The starting design was an antibody Fv modelled against a Flavobacteriales protein containing a cyclic-phosphate processing Receiver domain.

Target: MKKTPPSYLFLDDLRIPSEAYSYPFNPIFLEKDWIIVCSYSEFVEWITQNGLPDCVSFDHDLSDVESLQEKTGFDCANWLVEYCMDNRLDCPAFYCHSMNPVGKSKILGLLMQFKSFQKSQ

Starting Fv: VH: EVKLLESGGGLVQPGGSQKLSCAASGFTVGEDGMSWVRQAPGKGLEWIGEIEPYIDIVNYTPSLKDKFIISRDNAKNTLYLQMSKVRSEDTALYYCARSHKKRMSYWGQGTTLTVSS VL: DIVMTQAAFSNPVTLGTSASISCRSSKSLDPKISRRRLYWYLQKPGQSPQLLIYQGSKLASGVPDRFSSSGSGTDFTLRISRVEAEDVGVYYCAQFDDNVITFGGGTKLEIK

Modelled complex:
Amino acid sequence: MKKTPPSYLFLDDLRIPSEAYSYPFNPIFLEKDWIIVCSYSEFVEWITQNGLPDCVSFDHDLSDVESLQEKTGFDCANWLVEYCMDNRLDCPAFYCHSMNPVGKSKILGLLMQFKSFQKSQ
Amino acid sequence: EVKLLESGGGLVQPGGSQKLSCAASGFTVGEDGMSWVRQAPGKGLEWIGEIEPYIDIVNYTPSLKDKFIISRDNAKNTLYLQMSKVRSEDTALYYCARSHKKRMSYWGQGTTLTVSS
Amino acid sequence: DIVMTQAAFSNPVTLGTSASISCRSSKSLDPKISRRRLYWYLQKPGQSPQLLIYQGSKLASGVPDRFSSSGSGTDFTLRISRVEAEDVGVYYCAQFDDNVITFGGGTKLEIK
Repeated sequence: MKKTPPSYLFLDDLRIPSEAYSYPFNPIFLEKDWIIVCSYSEFVEWITQNGLPDCVSFDHDLSDVESLQEKTGFDCANWLVEYCMDNRLDCPAFYCHSMNPVGKSKILGLLMQFKSFQKSQ
Repeated sequence: EVKLLESGGGLVQPGGSQKLSCAASGFTVGEDGMSWVRQAPGKGLEWIGEIEPYIDIVNYTPSLKDKFIISRDNAKNTLYLQMSKVRSEDTALYYCARSHKKRMSYWGQGTTLTVSS
Repeated sequence: DIVMTQAAFSNPVTLGTSASISCRSSKSLDPKISRRRLYWYLQKPGQSPQLLIYQGSKLASGVPDRFSSSGSGTDFTLRISRVEAEDVGVYYCAQFDDNVITFGGGTKLEIK
């Protein structure tokens, strides 16, 4: 049986984990070896190729506000939920380091609801 | 339409204190990053710092940290720059900017601070 | 603690030809993030600065596609094809690191 190290995925088009440590104050961003993905496409590709990570931290705004066709961190969270359902996988641990309170509420709301749904089965 | 208007410049004596203001319209100051940048006469741009959206966390250029205090008043939609113990090298044009994800897309016209000798 | 180094002047250029402006960072960032942290600004005479390029390669609103940026690590270049009279001004690179923004000293573009 192969034992793989835990994988920590950090979704952000600009920052690295040490820059999210000071906001929101969370030492995990300094304590783990995070893999950085910078877009919806990179997020999907990494998981498709490497499997479900043990933990994901999401940013919401992955493009400038002037590009309305770009996918967001919420789109990544939606895809992740669908991926877990399609493959019968448990929701990974998650954080949201987004400064956008509406986007943060959407991502956390979706993932918390999904985790609660899985526990009720 | 996004607009930024700096004020509070003028003549100040060395060792004194000064508070600059940046009145914003067309967006909510507390919902985006806001920066101060200065430019001494004939010199380049110097970033002073940025107050982050939603939370009163400020990132400063390290060498300027003890001289400046950046703050905002969301009710007045206004950004502030407080200076203490001013010196002649603080003579500059002071700009405020809306700094969404560290890009400063919207700038005011600046306000001039002159430190008398 | 990044220092961004630019020459103070470009070679004067003829209208309609290409210009290049170089910028060098004192810190070598991880290659996969370094280009996403580079910004270019133009300050036209008597005006406030304006954003040209952000996150290494993206054009700000209203900036024509004759502007482009390349480079990674420590060496970055802004290219202006078909230089126009309105391009006169001082060009600043800037880099973001550890939540701090640092400007270069600026390079003045001159037309022959």

Numbering is sequential along each chain; binder residues are marked VH or VL, and all others are the target's. Plausible as they may be, the structures and binding effects here were computed, never measured.

The Fv sat mostly on target loops. From CDR-H3, VH Lys101 formed salt bridges with Asp13 and Asp59, while VH Arg103 paired with Asp64. CDR-H2 lay against Tyr23 and the stretch from Met99 to Pro101. VL Arg37 and VL Phe96 both engaged Leu14 and the helical Glu19, with VL Asp97 close to that glutamate. Each variant was compared with its parent, the best design at the time.

## Variant 1

With VH His100 to Tyr, VL Arg35 to Leu and VL Tyr39 to Phe, the first variant was predicted to be the stronger binder and became the parent. In CDR-H3, VH residue 100 went from grazing Val65 to grazing Asp61. In CDR-L1, VL residue 35 had no steady contact either way, VL residue 39 lost a faint touch on Leu14, and VL Ile33 left Ile16. These contacts did not explain the gain.

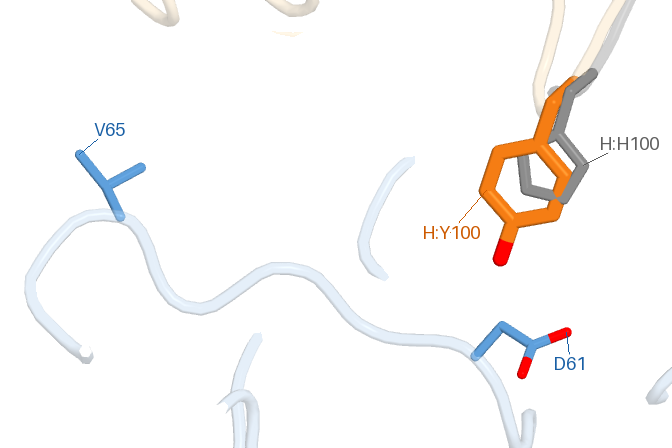
VH His100 to Tyr near Asp61 and Val65, with the old side chain gray, the new one orange and target residues blue. Here and below, any dashes link polar atoms that lie close in one sampled model; only those that persist from model to model count as bonds in the text.

## Variant 2

Against the new parent, VH Lys101 to Tyr, VH Arg103 to Leu, VL Arg36 to Tyr and VL Phe96 to Tyr sharply lowered predicted affinity. No reliable pose emerged. The old residues had contacted, respectively, the Asp13 and Asp59 pair, Ser63, Cys38, and the patch around Leu14. Removing three positive charges, especially the lysine with its salt bridges, probably suited this acidic surface poorly.

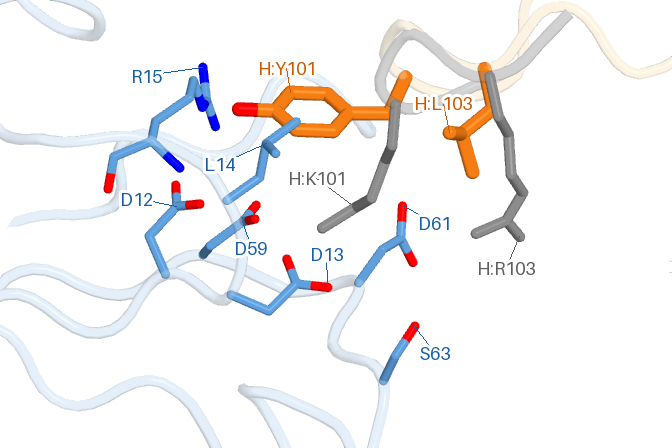
VH Lys101 to Tyr and VH Arg103 to Leu, overlaid on the parent's pose near Asp13, Asp59, Asp61 and Ser63.

## Variant 3

After VH Pro53 to Gly, VH Ile57 to Leu, VL Leu35 to Arg and VL Asp97 to His, binding was expected to stay about level, so the parent was kept. VL His97 removed a negative charge beside Glu19, and VL Ile33 regained Ile16. However, VH residues 53 and 54 both lost Met99, and VH Leu57 only brushed Tyr23. VL Arg35 found no partner. Gains and losses may have cancelled.

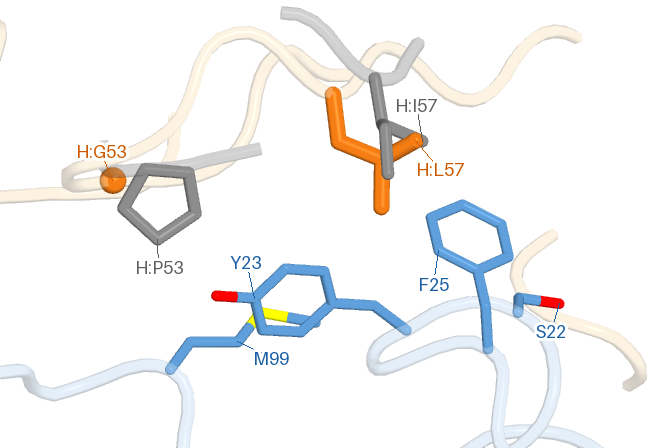
VH Ile57 to Leu and VH Pro53 to Gly, with Ser22, Tyr23 and Met99.

## Variant 4

VH Ser105 to Asp, VL Arg37 to Lys and VL Asp97 to His together favored binding in the prediction, and all were carried forward. VL Lys37 kept the arginine's hydrogen bond to the Leu14 backbone and its salt bridge with Glu19; VH residue 105 still had no steady contact. Relieving repulsion between VL Asp97 and Glu19 may have helped, although the same mutation had brought no net gain alongside the other changes in variant 3.

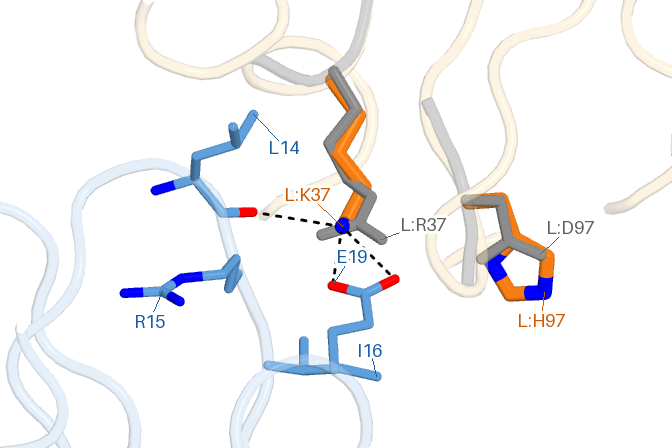
VL Arg37 to Lys and VL Asp97 to His beside Leu14 and Glu19.

## Variant 5

VH Tyr54 to Asp, VL Tyr54 to Lys, VL Ser61 to Lys and VL Asp98 to Glu weakened modelled binding and were dropped. The VH tyrosine had rested on Met99 and Pro101, which aspartate scarcely reached. Losing that nonpolar cover perhaps outweighed the salt bridge to Asp64 that replaced a hydrogen bond at VL framework position 54. VL Lys61 lost a slight touch on Glu66, and VL Glu98 kept its backbone bond to Glu19.

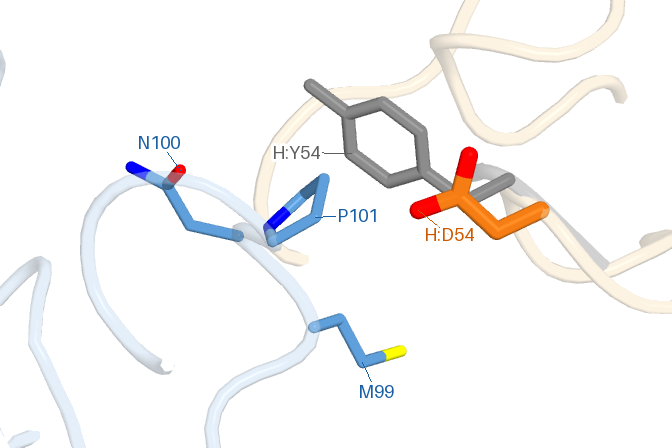
VH Tyr54 to Asp facing Met99, Asn100 and Pro101.

## Variant 6

VH Asp32 to Tyr, VH Pro53 to Arg, VH Ile57 to Leu and VL Asp98 to Ala made the Fv a better predicted binder, and it became the parent. Where proline had merely skimmed Met99, VH Arg53 lay against it and formed a salt bridge with Asp61. VH Tyr100 also gained a hydrogen bond to Asp61, making this aspartate the likeliest source of improvement. VH Tyr32 made no steady contact, VH Leu57 still grazed Ser22 and Tyr23, and VL Ala98 retained the backbone bond to Glu19.

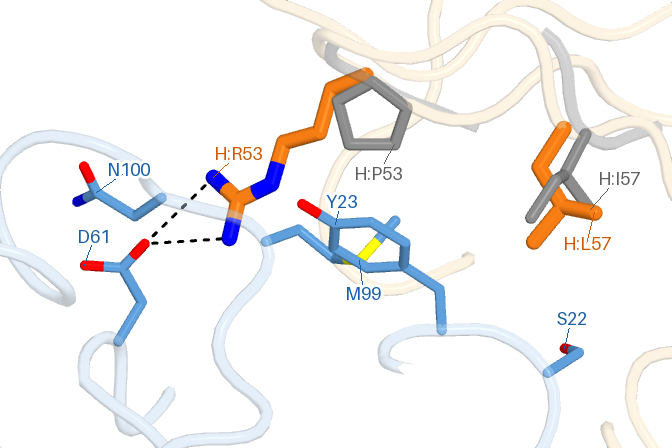
VH Pro53 to Arg and VH Ile57 to Leu, with Tyr23, Asp61 and Met99.

## Variant 7

Reverting VH Arg53 to Pro, VH Tyr100 to His and VL Phe39 to Tyr gave a weaker predicted binder, and the parent stood. Both the salt bridge and the tyrosine's hydrogen bond to Asp61 vanished, supporting a role for that site. VL residue 39 touched Leu14 lightly either way, while VL Gln55 lost its bond to the Asp13 backbone.

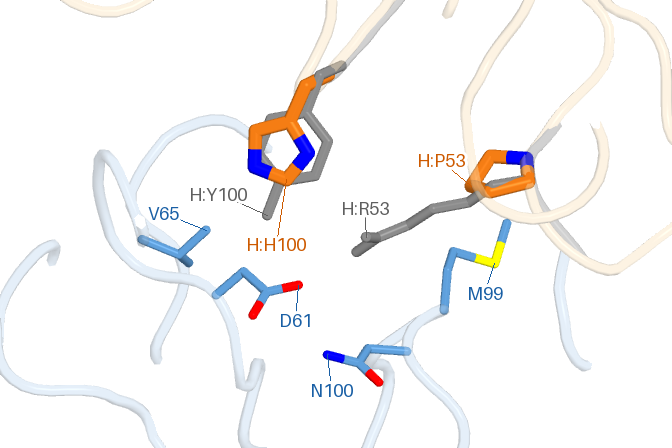
VH Arg53 to Pro and VH Tyr100 to His around Asp61, Val65 and Met99.

## Variant 8

Relative to the parent, VH Arg53 to Lys, VH Lys102 to Leu and VL Gln55 to Asp greatly reduced computed affinity. The VH replacements preserved their contacts, with Asp61 and Met99 at 53 and Leu14 at 102. Suspicion fell on CDR-L2, where VL Asp55 gave up hydrogen bonding to Asp13 and put negative charge near Asp64. The bonds from VH Lys101 to Asp59 and VH Tyr100 to Asp61 also went; new contacts with Glu66 and Arg15 apparently did not compensate.

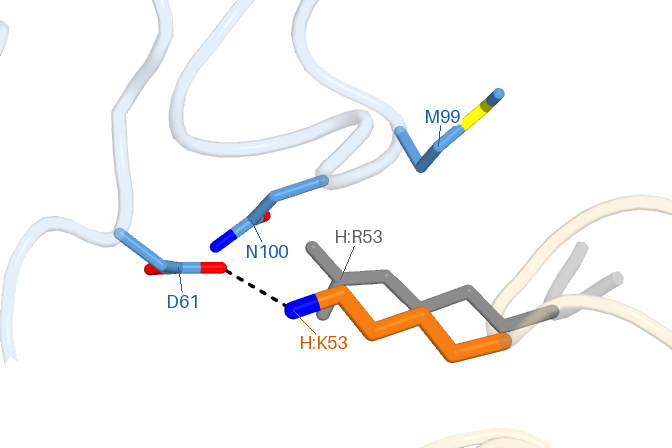
VH Arg53 to Lys beside Asp61, Met99 and Asn100.

## Variant 9

With VL Arg36 to Asn, VL Phe96 to Trp and VL Asn99 to Asp, binding was expected to fall steeply. VL residue 36 traded Cys38 for a hydrogen bond to the Asp13 backbone, and VL Trp96 added Arg15 to its contacts with Leu14 and Glu19. But VL Asp99 lost the asparagine's bond to the Glu19 backbone, and VH Lys101 again lost Asp59. Those losses, with a more negative binder, may explain the fall.

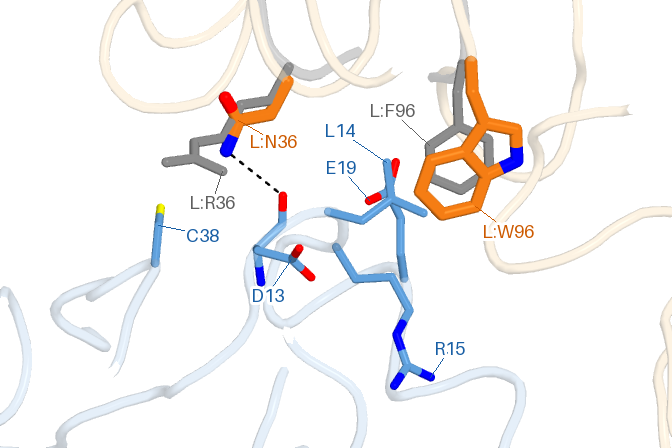
VL Phe96 to Trp and VL Arg36 to Asn among Asp13, Leu14, Glu19 and Cys38.

## Variant 10

The combination of VH Lys101 to Arg, VL Tyr54 to Phe, VL Gln55 to Lys and VL Lys58 to Arg disfavored predicted binding. VL Lys55 gained salt bridges with Asp13 and Asp64, but VH Arg101 held Asp13 without Asp59. VL Arg58 lost a hydrogen bond to the Ser63 backbone, VL Phe54 left Asp64, and VH Tyr100 lost its Asp61 bond. Placement seemed to matter more than added positive charge.

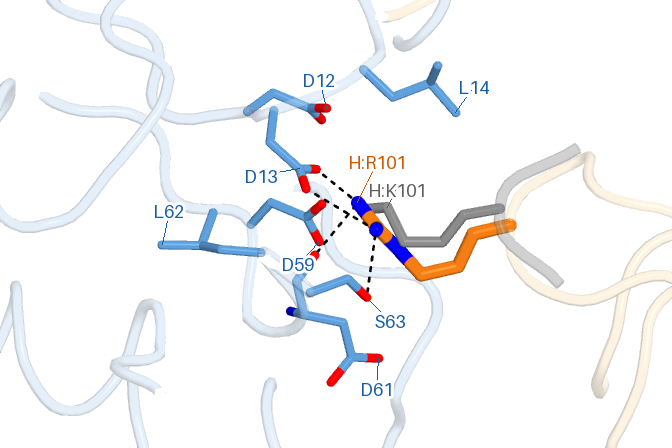
VH Lys101 to Arg near Asp13, Asp59 and Asp61.

## Variant 11

VH Arg53 to Pro, VH Leu57 to Ile and VL Lys37 to His rendered the Fv less potent in the model. VH Ile57 sat more firmly on Tyr23, and VL His37 still bonded to the Leu14 backbone. Yet the salt bridges to Asp61 and Glu19 at the mutated positions disappeared, as did the VH Tyr100 hydrogen bond. The extra packing was apparently no substitute.

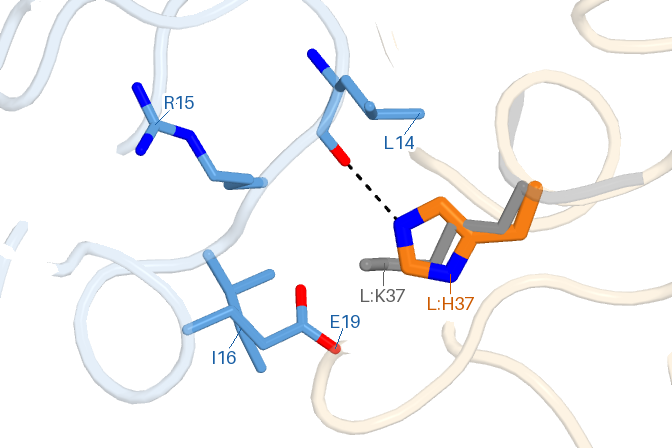
VL Lys37 to His next to Leu14 and Glu19.

## Variant 12

VH Glu52 to Asp, VH Tyr100 to Ser and VL Lys37 to Ser were predicted to make binding much worse. The original side chains had reached Met99, Asp61, and Leu14 with Glu19, respectively. Shortening all three plausibly loosened several anchors at once, but the pose was too uncertain to assign new contacts.

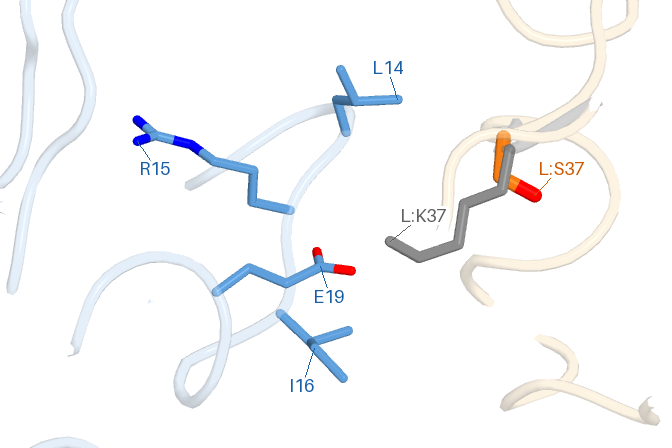
VL Lys37 to Ser, with Leu14, Arg15, Ile16 and Glu19.

## Variant 13

Carrying VH Arg53 to Pro, VL Lys37 to His, VL Phe39 to Tyr and VL Ala98 to Asn, this variant was by far a weaker predicted binder than the parent. It lost the same bonds to Asp61 and Glu19 as variant 11, while VL residues 39 and 98 kept their contacts. VL His37 also lacked the Leu14 packing seen there, though the contacts did not clearly explain the larger drop.

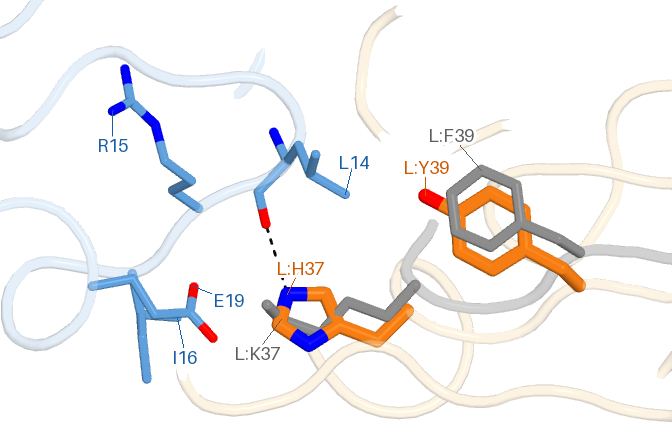
VL Lys37 to His and VL Phe39 to Tyr near Leu14 and Glu19.

## Variant 14

Taking the parent as baseline, VH Tyr54 to Phe, VH Tyr100 to Phe and VH Lys101 to Asn cut predicted affinity severely. VH Phe54 still covered Met99 and Pro101, but VH Phe100 lacked the hydroxyl to bond with Asp61. Short, neutral VH Asn101 lost both salt bridges and the bond to the Asp61 backbone, probably the heaviest cost.

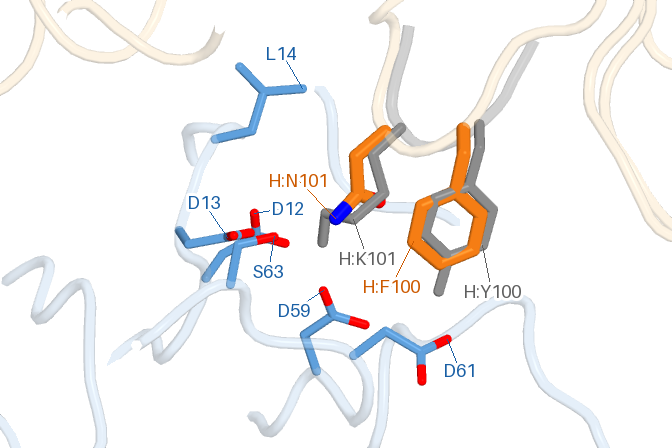
VH Lys101 to Asn and VH Tyr100 to Phe, with Asp13, Asp59 and Asp61.

## Variant 15

Given VH Arg53 to Pro, VL Lys37 to Arg, VL Phe96 to Leu and VL Ala98 to Asn, binding was expected to decrease. VL Arg37 preserved the lysine's bonds and added Ile16, and VL Asn98 kept the backbone bond. VL Leu96 reached Leu14 but no longer Glu19. Once more, the return of proline came with loss of the Asp61 bonds from VH residues 53 and 100, a likely contributor.

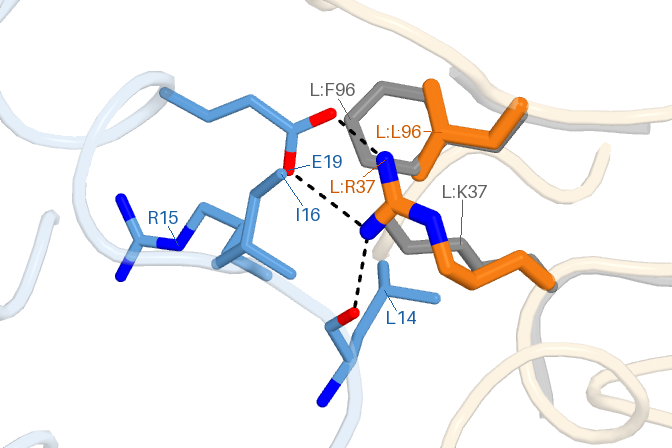
VL Lys37 to Arg and VL Phe96 to Leu around Leu14, Ile16 and Glu19.

## Variant 16

VH Arg53 to Leu, VH Lys101 to His, VL Lys37 to Leu and VL Gln55 to Trp strongly disfavored modelled binding, and no dependable pose was found. The replaced residues had supplied salt bridges or hydrogen bonds to Asp13, Glu19, Asp59 and Asp61. Largely uncharged replacements presumably could not satisfy these acids.

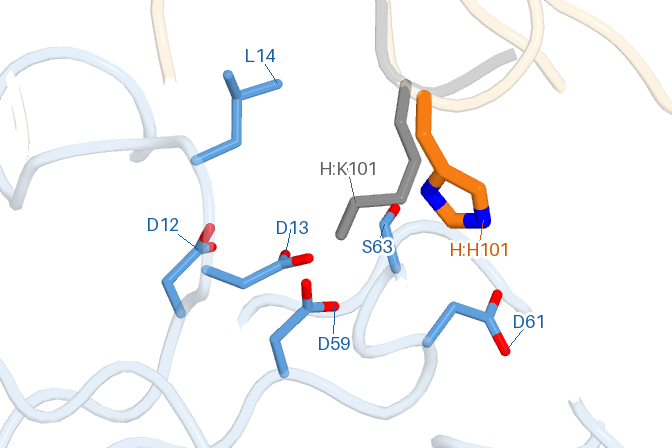
VH Lys101 to His, laid onto the parent's pose near Asp13, Asp59 and Asp61.

## What the predictions favored

Variant 6 was the best overall, combining the mutations of variants 1, 4 and 6. It was predicted to bind far better than the start, with a confidently modelled interface.

Final Fv: VH: EVKLLESGGGLVQPGGSQKLSCAASGFTVGEYGMSWVRQAPGKGLEWIGEIERYIDLVNYTPSLKDKFIISRDNAKNTLYLQMSKVRSEDTALYYCARSYKKRMDYWGQGTTLTVSS VL: DIVMTQAAFSNPVTLGTSASISCRSSKSLDPKISLRKLFWYLQKPGQSPQLLIYQGSKLASGVPDRFSSSGSGTDFTLRISRVEAEDVGVYYCAQFHANVITFGGGTKLEIK

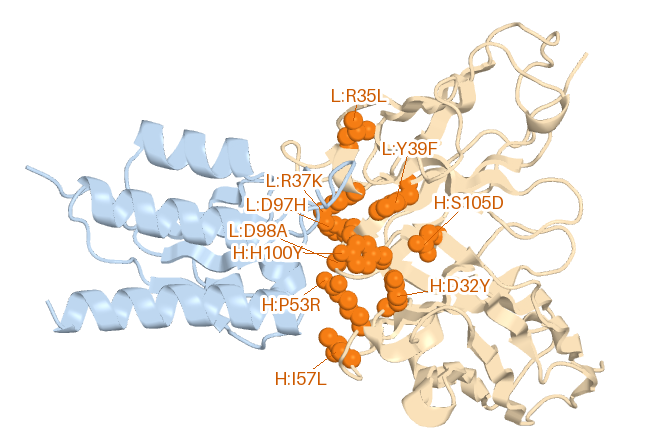
The final complex, with the target pale blue, the binder pale orange and side chains differing from the start as orange spheres.

No mutation was tested alone, so individual preferences remained inferences. The predictions chiefly favored long, positive side chains aimed at particular acids: lysine at VH 101 for Asp13 and Asp59, arginine at VH 53 for Asp61, and lysine or arginine at VL 37 for Glu19 and the Leu14 backbone. Hydrogen bonds from VH Tyr100 to Asp61, VL Gln55 to Asp13, VL Lys58 to Ser63 and VL Asn99 to Glu19 supported them. Aromatic rings suited the neighboring patches, with VH Tyr54 over Met99 and Pro101, and VL Phe96 over Leu14.

The predictions argued against shortening or neutralizing those basic anchors, placing acids near Glu19 or Asp64, and removing the ring at VH 54. Above all, they favored keeping VH Lys101 paired with both aspartates, since every variant that lost its bridge to Asp59 was predicted to bind worse.